# Designing a minibinder against an SCP2 domain-containing protein

The target, an SCP2 domain-containing protein from Agaricomycotina: MSDLTREGFNSSLYLAALGDLLANFSETEREKEVKKTKGIFQFTITNKDKQEESWTIDLKKDGKVVHGPLEKPDIIISLTGDTFVELADNKLDPQKAYLSGKIKTKGNLMLALKLKAVLSMAKAKVQAKL

The starting 74-residue minibinder: DEVEEFVESYIEAAEELIDEARRNGNRRLLLFVARRFYILLAAVIEADDDEDSEIVKLARKIMKALRKLIKRLQ

Here is the predicted structure of the unmutated complex.
């Protein structure tokens, strides 16, 4: 059982929720999301204390979330925890985040189009806990 | 297609940010957005081998306008 939550990173609640959601999918449901996305997203998140941690969403092979980087992400997205939460809550479009400099990206920028769909899965789970 | 949707979504986002930056007199944001969008469109052209593609032609037109804007703002 993975512990994806980290103290000082409000964004990790969303990443843990997504990880739990994916872990509870049937094999068919997980394969559907993997086929739809076909991407490994690494998020490098900086908190208010300037501490930096990474989580990786694997929607290319395994359909899971891990704490830390993977060896070959398709895109690396660097942002603050507050910006991550805005994206996951659909309060900031990924396109505006990129263009305004709220996120920095390296890798396959076409995968950024899929961020809204990927993070929306986490929003539903987090909102259900409130 | 996916590339067309990609470009169109960023056009919409760029227009909104540029309008906001102009309304607020935010020259720094305006220049930053223009440069970021230019880089993104250049990547689209590099990834698409078809010089006759309608989306490549559109990207080139937008890049030309962005270059003029960047020059004016520098």
């Amino acid at each position: 059982m993975s512990d994806l939550t980290r103290e000082g990173f409000n964004s990790s609640l969303y990443l843990a929720a997504l990880g739990d959601l994916l872990a509870n999918f049937s094999e068919t449901e997980r394969e559907k999301e993997v086929k739809k996305t076909k991407g490994i997203f690494q998020f490098t998140i900086t908190n208010k204390d300037k501490q930096e941690e990474s989580w990786t969403i694997d929607l290319k092979k395994d359909g899971k979330v891990v704490h830390g980087p993977l060896e070959k992400p398709d895109i690396i997205i660097s942002l603050t925890g507050d910006t991550f939460v805005e994206l996951a809550d659909n309060k900031l479009d990924p396109q505006k985040a990129y263009l305004s400099g709220k996120i920095k990206t390296k890798g396959n920028l076409m995968l950024a189009l899929k961020l809204k769909a990927v993070l929306s899965m986490a929003k539903a789970k987090v909102q259900a806990k409130l | 297609d996916e590339v067309e949707e990609f470009v169109e979504s960023y056009i919409e986002a760029a227009e909104e940010l540029i309008d906001e930056a102009r309304r607020n007199g935010n020259r720094r944001l305006l220049l930053f957005v223009a440069r970021r969008f230019y880089i993104l469109l250049a990547a689209v052209i590099e990834a698409d081998d078809d010089e006759d593609s309608e989306i490549v032609k559109l990207a080139r037109k937008i890049m030309k306008a962005l270059r003029k804007l960047i020059k004016r703002l520098q």

The target site is mostly helical. Its Tyr98, Leu99, Leu109, Met110 and Leu113 offer nonpolar surface, bordered by Gln95, Lys96, Ser100 and Lys114. Binder helices 1 and 2 lie against it. Below, residues numbered above 90 are the target's, and all others are the binder's.

All structures and effects described here are computed predictions, unverified by experiment. Each variant is built from and compared with the running best, initially the starting design.

## Around the target's Leu99

Problem 1. Should a variant with p.Val3Leu, p.Ala14Gln and p.Phe37Leu be prioritized?

Solution. No, predicted binding falls sharply. Originally Val3 grazes Met110, Ala14 grazes Leu99, and Phe37 rests against Leu99. The variant has no reliable placement on the target, so its contacts cannot reveal a cause.

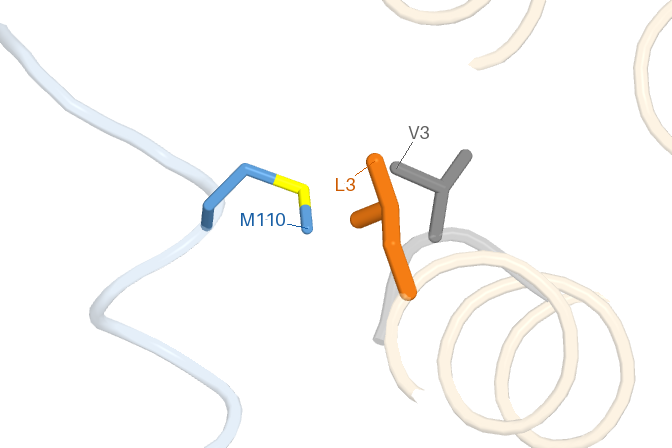
p.Val3Leu near target Met110, overlaid on the earlier pose, with the old side chain gray, the new orange and target residues blue. In every panel, a dashed line is a polar contact in that particular model; the discussion ignores those that don't recur across predictions.

Problem 2. Do p.Val3Ile, p.Ala13Lys and p.Leu17Phe together gain affinity?

Solution. No, predicted affinity drops greatly, and the binding position becomes uncertain. Ala13 originally meets Gln95 and Lys96, while Leu17 meets Lys96, Leu99 and Ser100. Crowding or repulsion between the lysines is plausible, but neither is isolated.

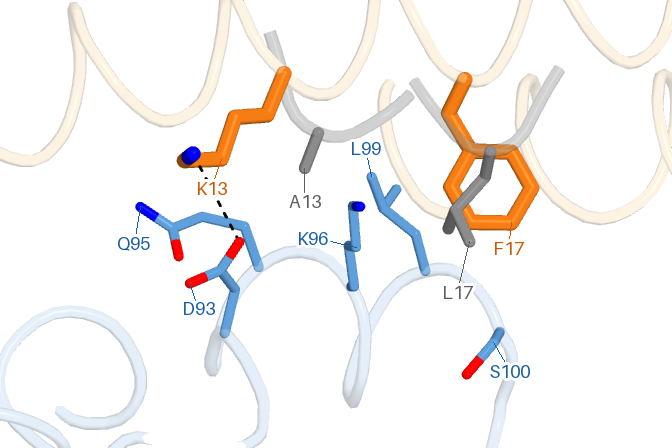
p.Ala13Lys and p.Leu17Phe with target Gln95, Lys96, Leu99 and Ser100.

Problem 3. What is the expected outcome of p.Val3Ala, p.Ser9Ala and p.Phe37Val?

Solution. Probably much weaker binding. Ala9 still touches Gln95 but lacks serine's hydrogen-bonding hydroxyl. Ala3 leaves Met110, while Val37 keeps Leu99. Elsewhere, Phe6 loses Leu109 and Met110, and Leu29 loses Ser100. New contacts, from Tyr10 and Leu40 to Leu113 and from Ala43 to Leu109, apparently fail to compensate.

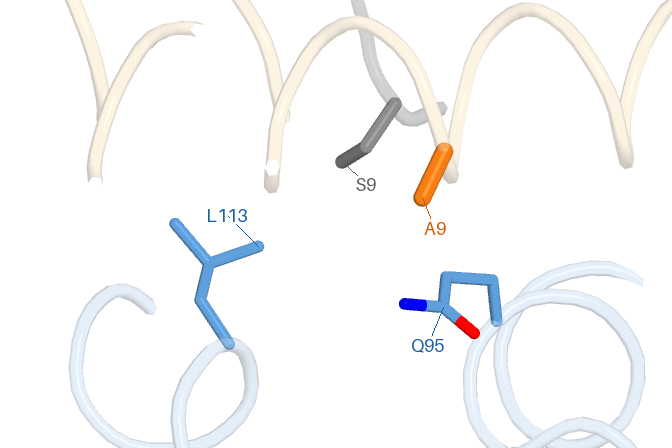
p.Ser9Ala with target Gln95 and Leu113.

Problem 4. Do p.Glu2Ser, p.Leu17Phe and p.Phe32Trp merit priority?

Solution. No, modelled binding is far poorer, with no dependable arrangement. Glu2 originally brushes Met110 and Leu113, and Phe32 covers Leu99, Ser100 and Gly101. Larger side chains at 17 and 32 may fit badly, though neither can be singled out.

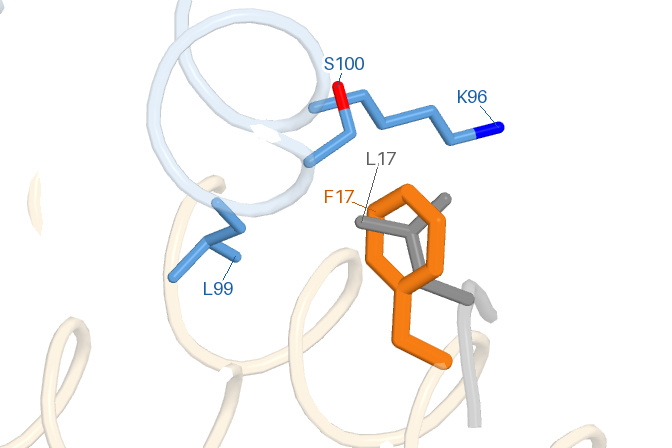
p.Leu17Phe with target Lys96, Leu99 and Ser100.

## Beside the target's Leu109 and Met110

Problem 5. Is p.Ala43Gln a gain-of-affinity replacement?

Solution. No, predicted affinity is about the same. Neither side chain makes lasting target contact from this helix 2 position, which probably explains the indifference.

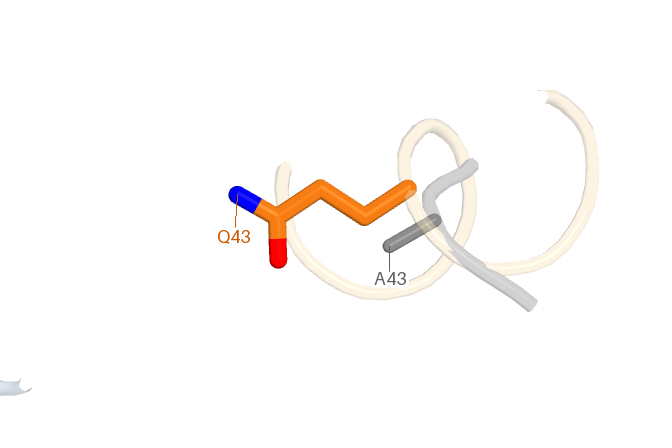
p.Ala43Gln, with no target residue near enough to draw.

Problem 6. What should we expect from p.Leu40Ala, p.Val44Gly and p.Ala47Met?

Solution. Probably improved binding, and this becomes the running best. In helix 2, Met47 reaches Met110, which alanine does not. Ala40 only skims Tyr98 and Leu109, where leucine sat firmly, and position 44 stays clear of the target. Leu29 loses Ser100, and Phe37 loosens from Leu99. The flexible, nonpolar methionine may supply the gain, or the smaller residues may ease the fit; the variant cannot distinguish these.

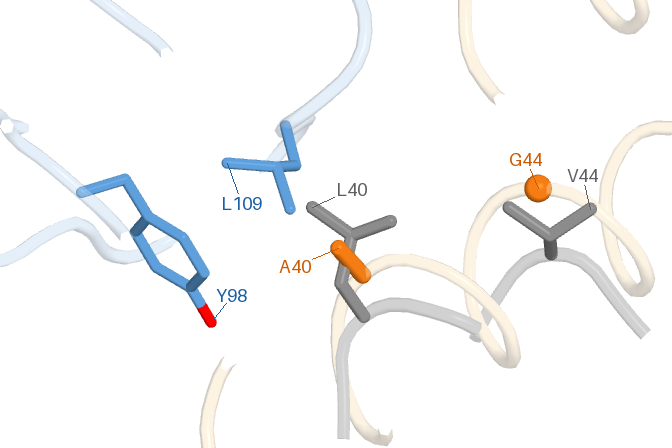
p.Leu40Ala and p.Val44Gly with target Tyr98 and Leu109.

Problem 7. Should p.Phe6Leu be prioritized?

Solution. No, predicted binding falls. From helix 1, Phe6 spans Leu109, Met110 and Leu113, whereas leucine misses Leu109. The broader ring seems to cover this nonpolar patch better.

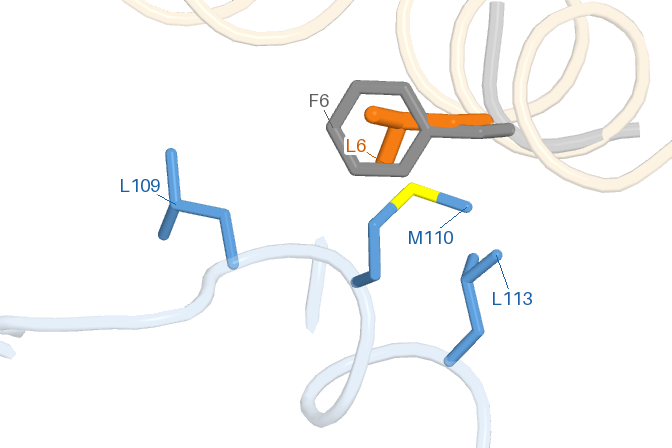
p.Phe6Leu with target Leu109, Met110 and Leu113.

Problem 8. Does p.Ala43Gln gain affinity in the current running best?

Solution. No, computed affinity is essentially unchanged, so Ala43 stays. Unlike alanine, glutamine now touches Leu109 and hydrogen-bonds to its backbone. That bond may merely repay the cost of shedding water.

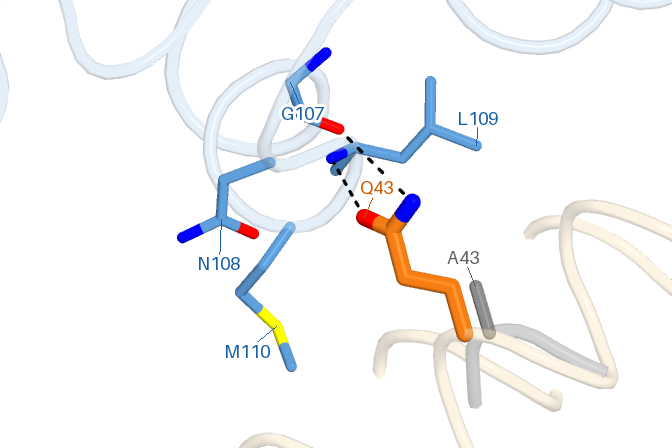
p.Ala43Gln with target Gly107, Asn108, Leu109 and Met110.

## Around the target's Gln95 and Tyr98

Problem 9. What outcome is expected from p.Val3Tyr, p.Tyr10Gln and p.Arg36Glu?

Solution. Probably greatly diminished binding, with no trustworthy placement. The replacements enlarge peripheral Val3, remove Tyr10's ring from Gln95, Tyr98 and Leu99, and remove Arg36's hydrogen bonds to the Tyr98 and Ile103 backbone. Glutamate cannot donate such bonds, though its share of the loss is unknown.

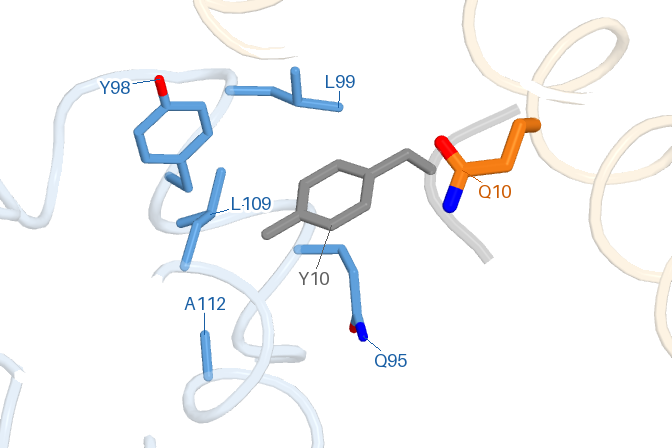
p.Tyr10Gln overlaid on the earlier pose, with target Gln95, Tyr98, Leu99 and Leu109.

Problem 10. Should we prioritize p.Ala13Glu, p.Ala14His and p.Phe37Ile?

Solution. No, predicted binding falls steeply, and no convincing complex emerges. In the running best, Ala13 lies against Gln95 and Lys96, while Ala14 and Phe37 skim Leu99. Variants with either charge at 13 fare badly, hinting at limited room, although both carry other replacements.

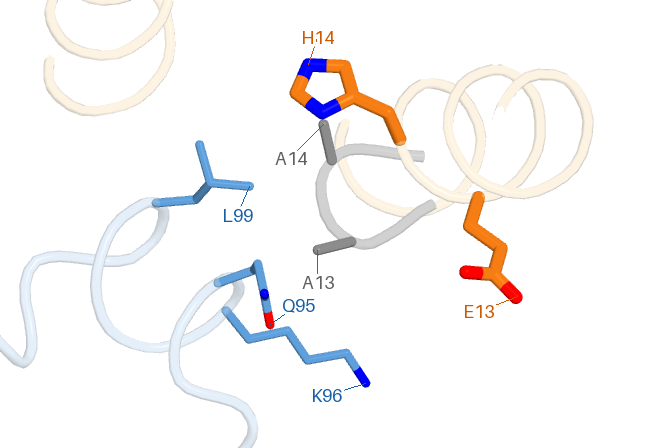
p.Ala13Glu and p.Ala14His overlaid on the earlier pose, with target Gln95, Lys96 and Leu99.

Problem 11. Do p.Phe6Glu, p.Tyr10Trp and p.Phe32Ile raise affinity?

Solution. No, predicted affinity holds about level, and the running best stands. Glu6 keeps only Leu113, but Trp10 adds Leu109, Met110 and Leu113 to tyrosine's contacts. Ile32 merely brushes Phe32's partners, Ala13 loses Lys96, and Val33 loses Leu99. The large tryptophan may offset these losses by covering Phe6's former patch.

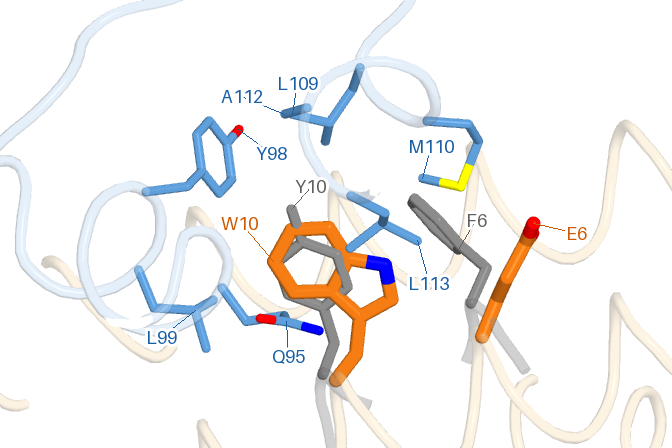
p.Tyr10Trp and p.Phe6Glu with target Tyr98, Leu99, Leu109, Met110 and Leu113.

Problem 12. What is the expected outcome of p.Tyr10Phe?

Solution. Probably stronger binding, making this the running best. Phe10 retains Gln95, Tyr98 and Leu99 and adds Leu109. Tyrosine's hydroxyl makes no hydrogen bond to the target, so removing it plausibly lets the ring settle into these largely nonpolar surroundings.

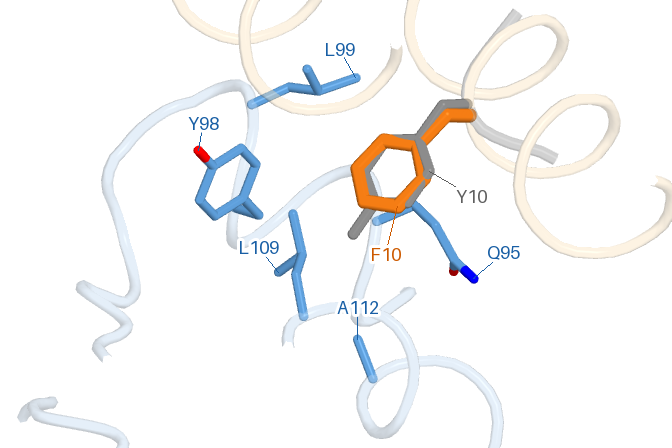
p.Tyr10Phe with target Gln95, Tyr98, Leu99 and Leu109.

## Along binder helix 1

Problem 13. Do p.Glu2Asp, p.Glu5Arg and p.Phe10Tyr deserve priority?

Solution. No, modelled binding declines. In the running best, Glu2 forms a salt bridge with Lys114; the shorter aspartate loses it and only brushes Met110 and Leu113. Position 5 grazes Leu113 either way. Tyr10 gives up Leu109, consistent with the previous variant, though the lost bridge may also matter.

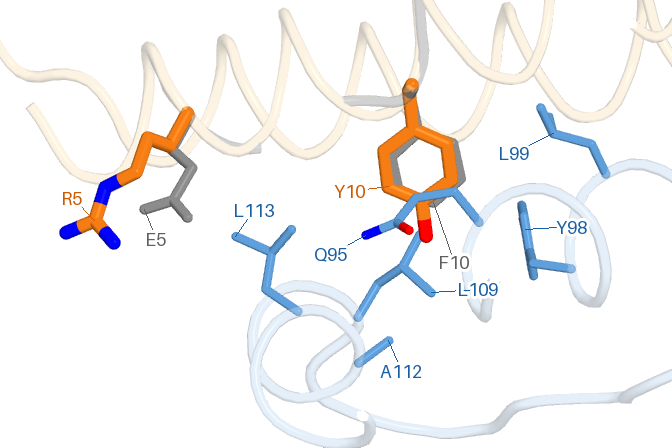
p.Phe10Tyr and p.Glu5Arg with target Tyr98, Leu99, Leu109 and Leu113.

Problem 14. Is p.Phe6Val a gain-of-affinity replacement?

Solution. No, it reduces predicted affinity. Valine keeps Leu113 but loses Leu109 and Met110, and Phe10 trades Tyr98 for Leu113. Like leucine, valine appears too small for the patch.

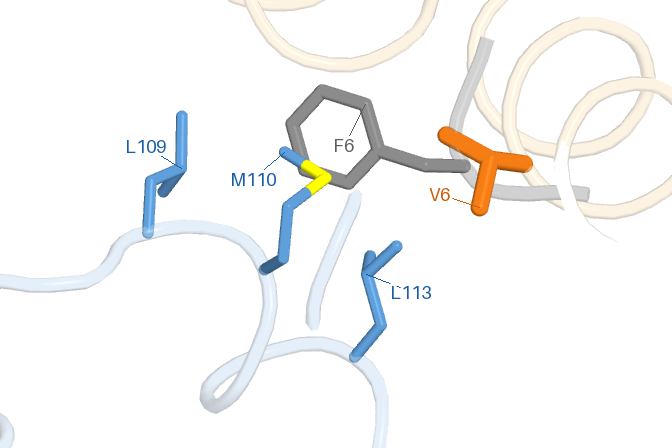
p.Phe6Val with target Leu109, Met110 and Leu113.

Problem 15. What should we expect from p.Ala13Tyr, p.Ala14Met and p.Leu17Val?

Solution. Probably much weaker binding, with no reliable position on the target. Both alanines, beside Gln95, Lys96 and Leu99, become bulky, while Leu17, against Lys96 and Leu99, shrinks. Crowding again fits, but remains an inference.

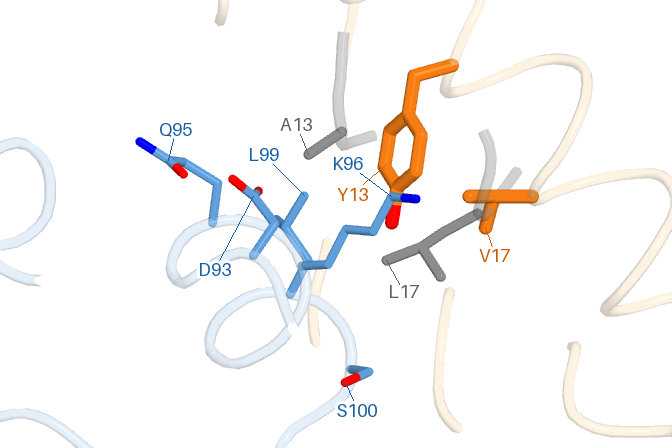
p.Ala13Tyr and p.Leu17Val overlaid on the earlier pose, with target Gln95, Lys96, Leu99 and Ser100.

Problem 16. Should p.Glu2Phe, p.Phe6Leu and p.Phe32Leu be prioritized?

Solution. No, predicted binding falls. Phe2 touches Met110 but cannot form the Lys114 salt bridge. Leu6 again misses Leu109, and Leu32 keeps Ser100 while losing Leu99 and Gly101. Leu29 regains Ser100, apparently too little to compensate.

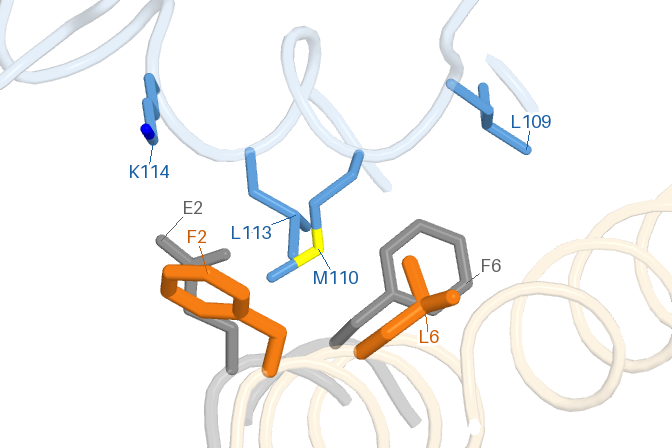
p.Phe6Leu and p.Glu2Phe with target Leu109, Met110, Leu113 and Lys114.

## The whole interface

The best design overall is variant 12, carrying p.Tyr10Phe, p.Leu40Ala, p.Val44Gly and p.Ala47Met. It is predicted to bind far better than the starting design, with a confidently modelled interface.

Its sequence: DEVEEFVESFIEAAEELIDEARRNGNRRLLLFVARRFYIALAAGIEMDDDEDSEIVKLARKIMKALRKLIKRLQ

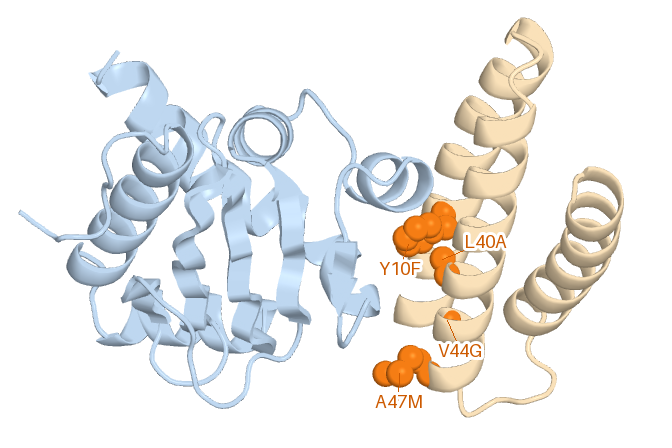
The final complex, with the target pale blue, the binder pale orange and side chains that differ from the start as orange spheres.

The predictions favor aromatic coverage of the target's nonpolar surface: Phe6 over Leu109, Met110 and Leu113, and Phe10 against Gln95, Tyr98, Leu99 and Leu109. These preferences have the firmest support, from single replacements. Met47 against Met110 is favored together with small residues at 40 and 44.

The favored design also keeps nonpolar Leu17, Phe32 and Val33 around Leu99. Its polar contacts pair acidic Glu2 and Glu16 with Lys114 and Lys96, Ser9 with Gln95, and Arg36 with the Tyr98 and Ile103 backbone. None of these residues is tested alone.

The predictions argue against shrinking Phe6 by itself or restoring the hydroxyl at 10, and show no advantage for glutamine at 43. More tentatively, they advise against enlarging Ala13 or Ala14, replacing Leu17, or giving up the hydrogen bonds of Ser9 and Arg36 or the salt bridge of Glu2.